Student: Which surface of the target does this nanobody cover? The target is ribonuclease P protein component 4 from Candidatus Micrarchaeota.

Target sequence: MDSRRKNIIKSSVSSSIEKLLNQSRTAYSDGNLTRSIRYVRMAFELLKKHKVKLPAELKNSFCRKCCLIWIPDKTLKIKFDTKNNCLRVVCNCGYSKRL

Starting nanobody: QVQLQESGGGLVQAGGSLRLSCAASGNISKFVRMGWYRQAPGKERELVASILINGNTDYADSVKGRFTISRDNAKNTVYLQMNSLKPEDTAVYYCAAKDANIPVEIDGDDDDYDYWGQGTQVTVSS

Predicted complex (target, then binder):
């Protein structure tokens, strides 16, 4: 596979991931958590399969442990980690990562 | 109001098996995490197994290979299949659930559950 075609495929996959994450937010706001989780899982599988680089905004929009879409103060909290002088995201599932 | 109801506890001989069930009643809320805890007399409550909404599981070392947690998302029910039971497994077993829409407390620890069952006794005789 030549380099130009590989780049086109990664760009298309990245666009699909963003669309799936937007659909996940819509499903969450509609009260359909099961569908919301399914969309994030699909996006995460594409990300892993194709090794796509996501912007930080998209990488920080879902939980990699449970696939919950991250909506501030609904599905996560931000806390200050005084020991390491940094901000952390705490998912409602208990997973935590450095912001 | 969500209530969790455990069932399937009882008396069993060592080496035997039991299957615990935990069902939510009176509420259709979604749970991002469900788990089983146990407490023996004079001991602290400890995690036995947990399962996330996406299917990921975690087990206490003392039960790995003997216990299996599973979840039926359509029924909001979690199960604990307990095989090769030992007298050391004797305890009250509690079901717990974390609502996807209630943020965790600031500490972010794994024991931040919103709903707890009343417990079911499991007694394993030698």
């Amino acid at each position: 596979m030549d380099s130009r075609r590989k780049n086109i495929i990664k760009s298309s996959v990245s666009s699909s991931i963003e669309k799936l994450l937007n659909q996940s937010r819509t499903a969450y706001s509609d009260g359909n958590l099961t569908r919301s989780i399914r969309y994030v899982r699909m996006a995460f599988e594409l990300l892993k399969k194709h090794k796509v680089k996501l912007p930080a905004e998209l990488k920080n929009s879902f939980c990699r442990k449970c696939c919950l879409i991250w909506i501030p103060d609904k599905t996560l909290k931000i806390k200050f980690d005084t020991k390491n002088n940094c901000l952390r995201v705490v998912c409602n599932c208990g997973y935590s990562k450095r912001l | 109001q969500v209530q969790l109801q455990e069932s399937g506890g009882g008396l069993v001989q060592a080496g035997g098996s039991l299957r615990l069930s935990c069902a939510a009643s009176g509420n259709i809320s979604k749970f991002v995490r469900m788990g089983w805890y146990r407490q023996a007399p004079g001991k602290e409550r400890e995690l036995v197994a947990s399962i996330l909404i996406n299917g990921n599981t975690d087990y206490a070392d003392s039960v790995k290979g003997r216990f299996t947690i599973s979840r039926d998302n359509a029924k909001n029910t979690v199960y604990l299949q307990m095989n090769s039971l030992k007298p050391e497994d004797t305890a009250v077993y509690y079901c717990a659930a974390k609502d996807a829409n209630i943020p965790v407390e600031i500490d972010g620890d794994d024991d931040d559950y919103d709903y707890w069952g009343q417990g079911t006794q499991v007694t394993v005789s030698s």

Tutor: It covers a helical patch including target Tyr28, Leu33 and Ile37, cysteine-rich loops around Cys66 and Cys93, and strands bearing Lys77, Lys79 and Val90. Numbering is sequential along each chain, without an antibody scheme. All structures and binding changes here are computed predictions, not observations.

Student: The starting design is our baseline. Does V32R+R33Y+I53V+G108T diminish binding?

Tutor: Yes, predicted binding falls sharply, and no reliable pose emerges. In the baseline, CDR1's Val32 rests against target Cys66, Asn92 and Cys93, and its neighbor Arg33 hydrogen-bonds to the Cys93 backbone. Arginine may be too long for valine's place, but four simultaneous swaps obscure the cause.

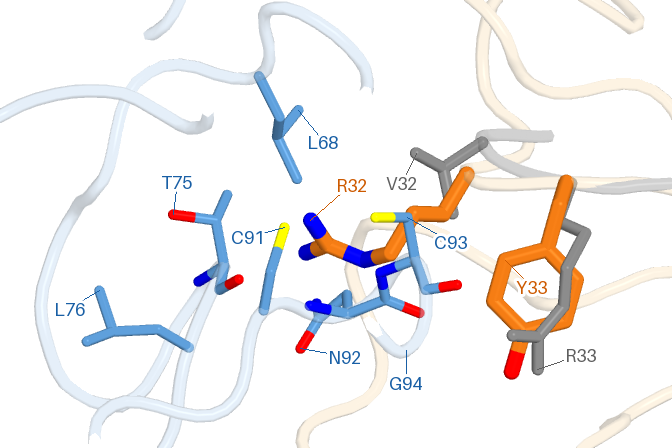
V32R and R33Y near target Leu68, Asn92 and Cys93, with the mutant laid onto the earlier pose (old side chains gray, new orange, target blue). Dashes in these pictures mark polar contacts in a single prediction; a bond that most other predictions lack is treated as absent in the text.

Student: Is R33I+L52I+N54Y+A100L an improvement?

Tutor: No, it's a large predicted step backward, again without a trustworthy pose. The baseline's Arg33 and Asn54 hydrogen-bond to the target backbone at Cys93 and Lys65. Isoleucine cannot do that, and tyrosine has a different reach, though no single swap can be blamed.

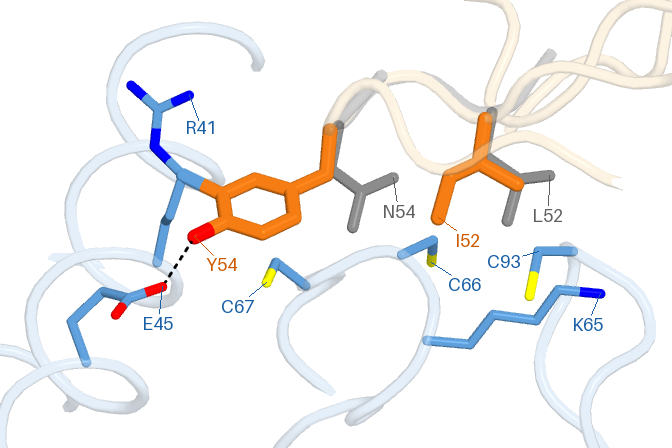
N54Y and L52I near target Arg41, Lys65, Cys66 and Cys67.

Student: Suppose I claim L52Y is a better binder. Do you agree?

Tutor: I agree, it is predicted to bind far better. In CDR2, Leu52 lies against target Lys65 and Cys66; tyrosine keeps both and reaches Cys93, so its ring plausibly bridges the two loops. Binder Asp58 also gains a salt bridge to target Lys65, while binder Val32 trades target Asn92 for Leu68. This becomes the baseline.

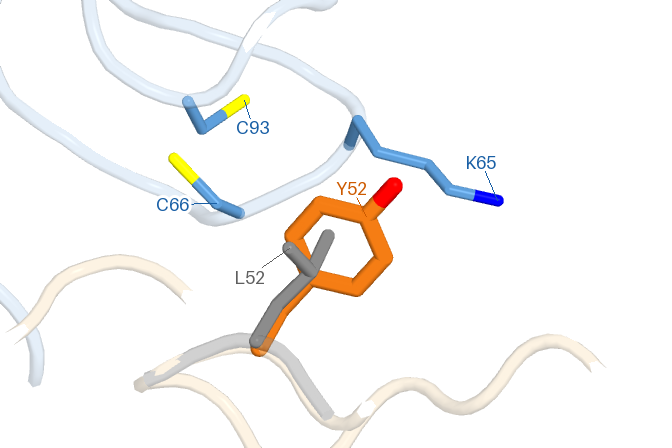
L52Y beside target Lys65, Cys66 and Cys93.

Student: Does N54Y+I106Y weaken binding?

Tutor: Yes, greatly, in the model. Binder Asn54 hydrogen-bonds to the target's Lys65 backbone; tyrosine gives up that bond and its Cys66 contact while reaching Ile37. In CDR3, Ile106 packs against target Lys79, which Tyr106 only grazes. Both rings may fit poorly, but their effects can't be separated.

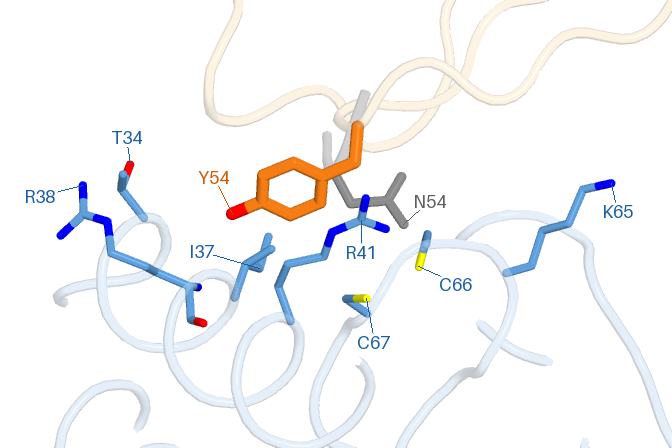
N54Y among target Ile37, Arg41, Lys65 and Cys67.

Student: Does V32S improve on the baseline?

Tutor: No, the prediction is a step backward. Binder Val32 nestles among target Cys66, Leu68 and Cys93. Serine keeps Cys93 and adds a hydrogen bond to the Asn92 backbone, but leaves the other two. That bond apparently cannot repay the lost nonpolar packing.

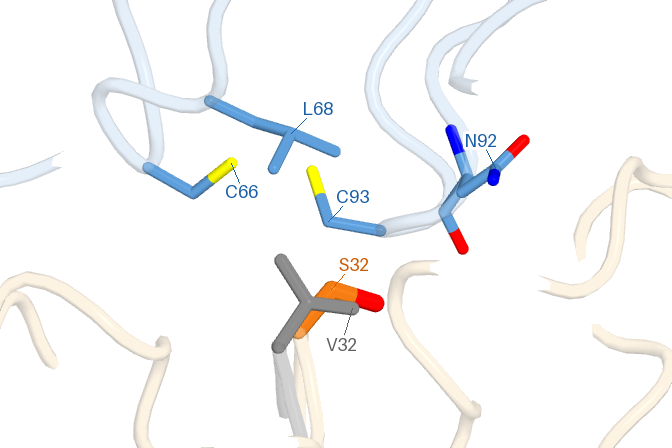
V32S beside target Cys66, Leu68, Asn92 and Cys93.

Student: My claim is that S29D+T57I+I102R+D110E binds better. Agreed?

Tutor: Agreed, it is predicted to, and all four swaps carry forward. The contacts don't explain why. Before and after, binder position 29 only brushes target Leu33 and Thr34, position 102 brushes Asn92, and positions 57 and 110 have no lasting partner.

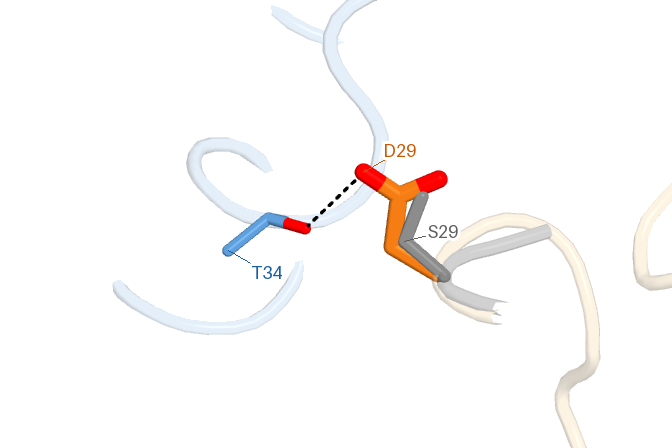
S29D near target Thr34.

Student: Is binding diminished in V104I+E105P?

Tutor: No, predicted binding is enhanced, giving a new baseline. Binder Ile104 keeps valine's packing on target Val90 and Asn92 but loses a backbone hydrogen bond to Lys77, and Pro105 drops glutamate's faint Lys77 contact. Elsewhere in CDR3, Pro103 gains target Asn92, Gly108 forms a backbone hydrogen bond to Lys79, and Glu110 meets Gly94. Proline may stiffen the loop helpfully, or isoleucine may fill the space better.

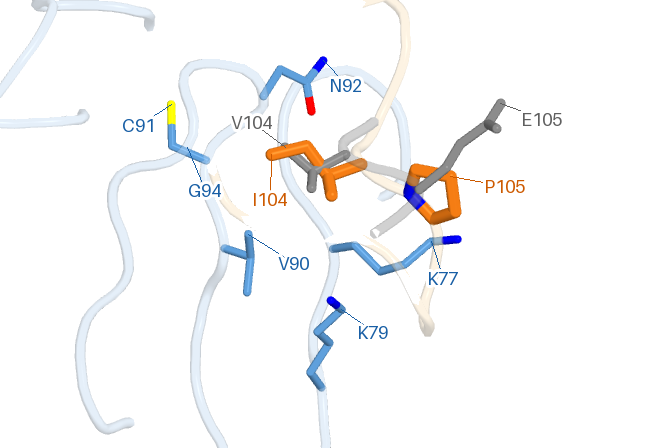
V104I and E105P near target Lys77, Val90 and Asn92.

Student: Is K30T+P103L a step forward?

Tutor: No, it's predicted to be on par, so the baseline stays. Binder position 30 skims target Leu33 either way. Pro103 lies against target Lys77 and Asn92, whereas leucine turns to Asp73 and Leu76, and neighboring binder residues gain backbone hydrogen bonds to Asn92 and Lys77. Gains and losses seem to cancel.

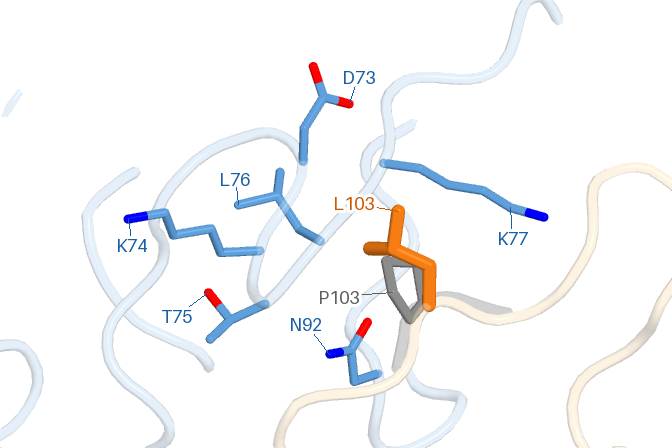
P103L near target Asp73, Leu76, Lys77 and Asn92.

Student: Would you agree that R33H is a better binder?

Tutor: No, it is expected to bind worse. Binder Arg33 now scarcely reaches target Cys93, while histidine packs against it and hydrogen-bonds to its backbone. Binder Lys98 also shifts from target Asn92 to Cys93. These contacts don't account for the decline: an added hydrogen bond guarantees nothing.

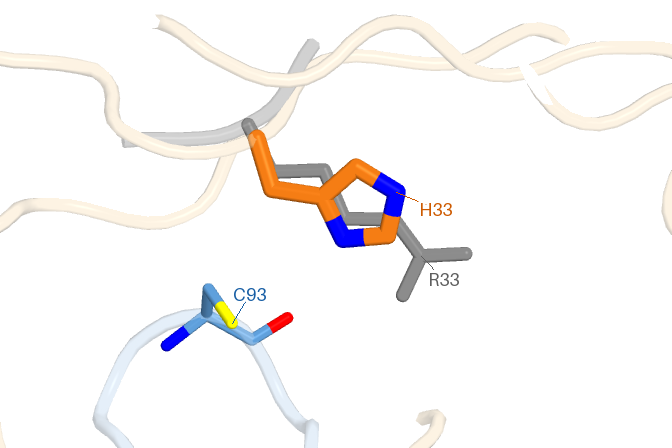
R33H beside target Cys93.

Student: Does D29F+Y52D reduce binding?

Tutor: Yes, steeply, by prediction. Binder Phe29 loses aspartate's marginal contacts. Asp52 retains only target Cys66 of tyrosine's three partners, and binder Arg33 ends up near the similarly charged target Lys65. Losing the bridging ring is the likelier cause, though it isn't isolated here.

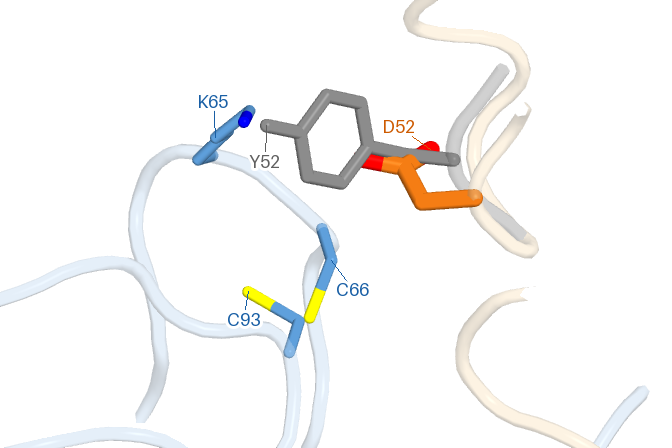
Y52D beside target Lys65, Cys66 and Cys93.

Student: Is V32G+Y52F+K98Y+I104M an improvement?

Tutor: No, it's a major predicted setback, with no dependable pose. Glycine removes the binder's Val32 side chain, whose packing already seemed valuable, while Tyr98 and Met104 replace residues lying against target Asn92. We can't tell whether Tyr52's hydroxyl matters.

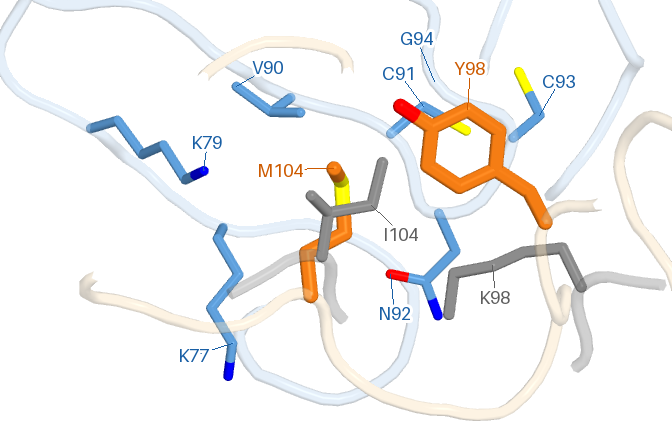
I104M and K98Y near target Val90, Asn92 and Cys93.

Student: Say I claim I53D+P103R+P105E+D107H binds better.

Tutor: I disagree; it is modelled as far worse, and its placement is uncertain. Aspartate puts a charge where binder Ile53 covers the target's nonpolar Leu33 and Ile37, and Arg103 brings positive charge toward target Lys77. Either could hurt, as could losing Pro105's rigidity.

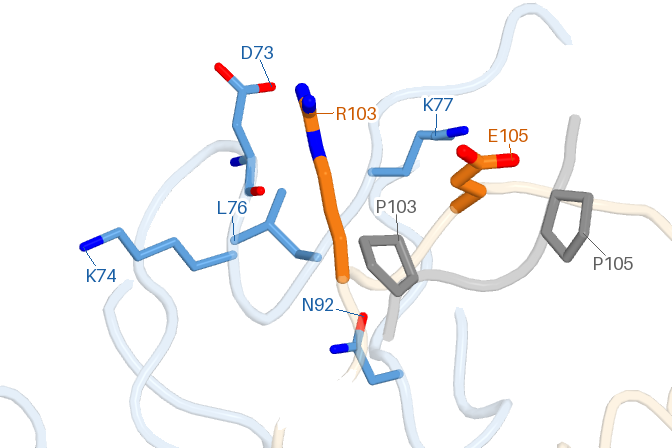
P103R and P105E near target Asp73, Lys74 and Lys77, with the mutant laid onto the earlier pose.

Student: Does binding suffer with I106E+G108W?

Tutor: Yes, heavily, according to the model. Binder position 106 keeps its backbone hydrogen bond to target Lys79, but glutamate adds no salt bridge. Trp108 gives up glycine's bond to Lys79 and lies on target Val90 and Gly94, while binder Pro103 and Glu110 lose their packing. The bulky ring may displace the loop.

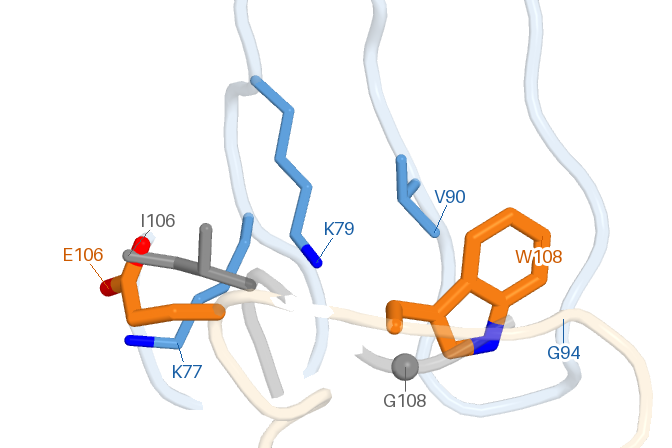
G108W and I106E near target Lys79, Val90 and Gly94.

Student: Does D99S+I104Y beat the baseline?

Tutor: No, it falls far behind in predicted binding. Binder position 99 makes only glancing contact with target Asn92 either way. Tyr104 abandons isoleucine's partner Val90 for Gly94, and binder Pro103 loses Asn92. This spot probably suits a compact, branched side chain, though D99S may contribute.

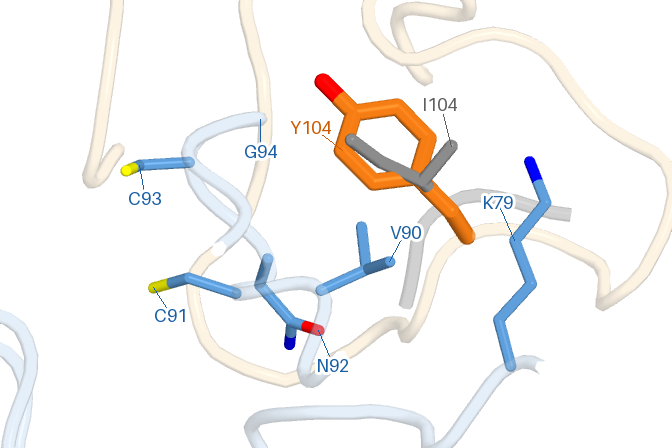
I104Y near target Val90, Asn92 and Gly94.

Student: Agree or disagree: Y52W+D58I is a better binder.

Tutor: Disagree; predicted binding is much worse, and the nanobody adopts a different pose. Trp52 touches target Asn92 instead of tyrosine's Lys65, Cys66 and Cys93, and Ile58 cannot make aspartate's salt bridge to Lys65. An oversized ring, the lost charge or both could be responsible.

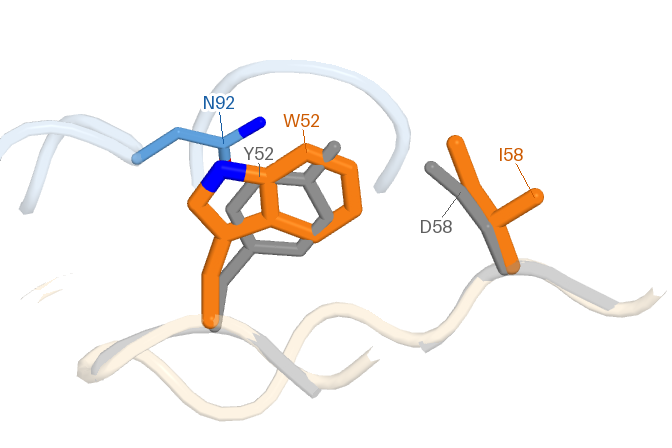
Y52W and D58I with target Asn92, the old binder laid onto the new pose.

Student: Is binding diminished in R102L+G108S?

Tutor: Yes, the model has it diminished. Binder Arg102 only grazes target Lys74 and Asn92, and leucine just the latter. Ser108 loses glycine's backbone hydrogen bond to target Lys79, and binder Lys98 and Pro103 slip off Asn92. Glycine may allow a backbone shape that larger residues resist, but neither swap is isolated.

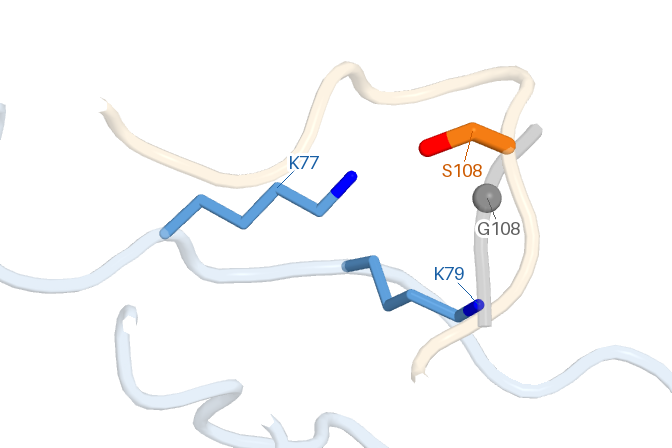
G108S near target Lys77 and Lys79.

Student: Is K30W+D58A an improvement?

Tutor: No, it's a large predicted loss. Binder Trp30 packs on target Gly31 and Leu33, where lysine hardly made contact, but Ala58 forfeits the Lys65 salt bridge. CDR3 also loses packing on target Tyr28 and Asn92 and a hydrogen bond to Lys79. Both mutants that remove Asp58 fare badly, suggesting its charge matters, though each carries another swap.

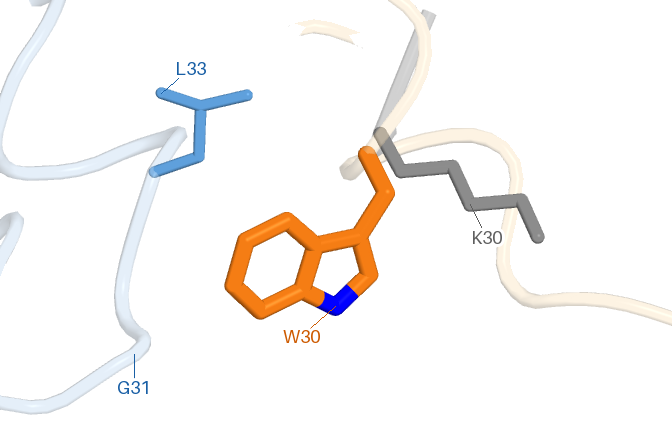
K30W beside target Gly31 and Leu33.

Student: Which design comes out best overall?

Tutor: The one carrying S29D+L52Y+T57I+I102R+V104I+E105P+D110E. It is predicted to bind far better than the start, with a confidently modelled interface.

Its sequence is: QVQLQESGGGLVQAGGSLRLSCAASGNIDKFVRMGWYRQAPGKERELVASIYINGNIDYADSVKGRFTISRDNAKNTVYLQMNSLKPEDTAVYYCAAKDANRPIPIDGDEDDYDYWGQGTQVTVSS

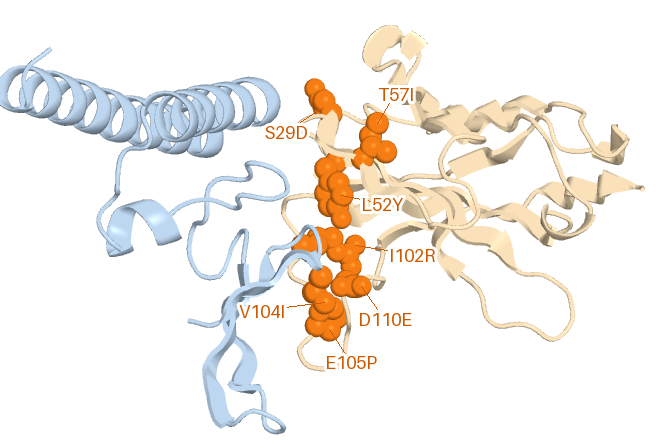
The final complex, with the target pale blue, the binder pale orange and side chains that differ from the start as orange spheres.

Student: So what does this target want from a binder?

Tutor: The predictions favor a ring spanning its cysteine-rich loops, as Tyr52 does, with nonpolar Val32 alongside. Those two have the clearest support, from single swaps. More tentatively, they favor acidic Asp58 opposite target Lys65, small polar Asn54 bonding to that lysine's backbone, and hydrophobic Ile53 over target Leu33 and Ile37. In CDR3, they favor branched Ile104 against target Val90 and Asn92, perhaps helped by Pro105, and Gly108 making a backbone bond to target Lys79.

They argue against serine at binder position 32 and histidine at 33. From combined swaps, they also caution against aspartate at 52 or 53, tryptophan at 52, bulky rings at 54, 104 or 108, and removing the charge at 58.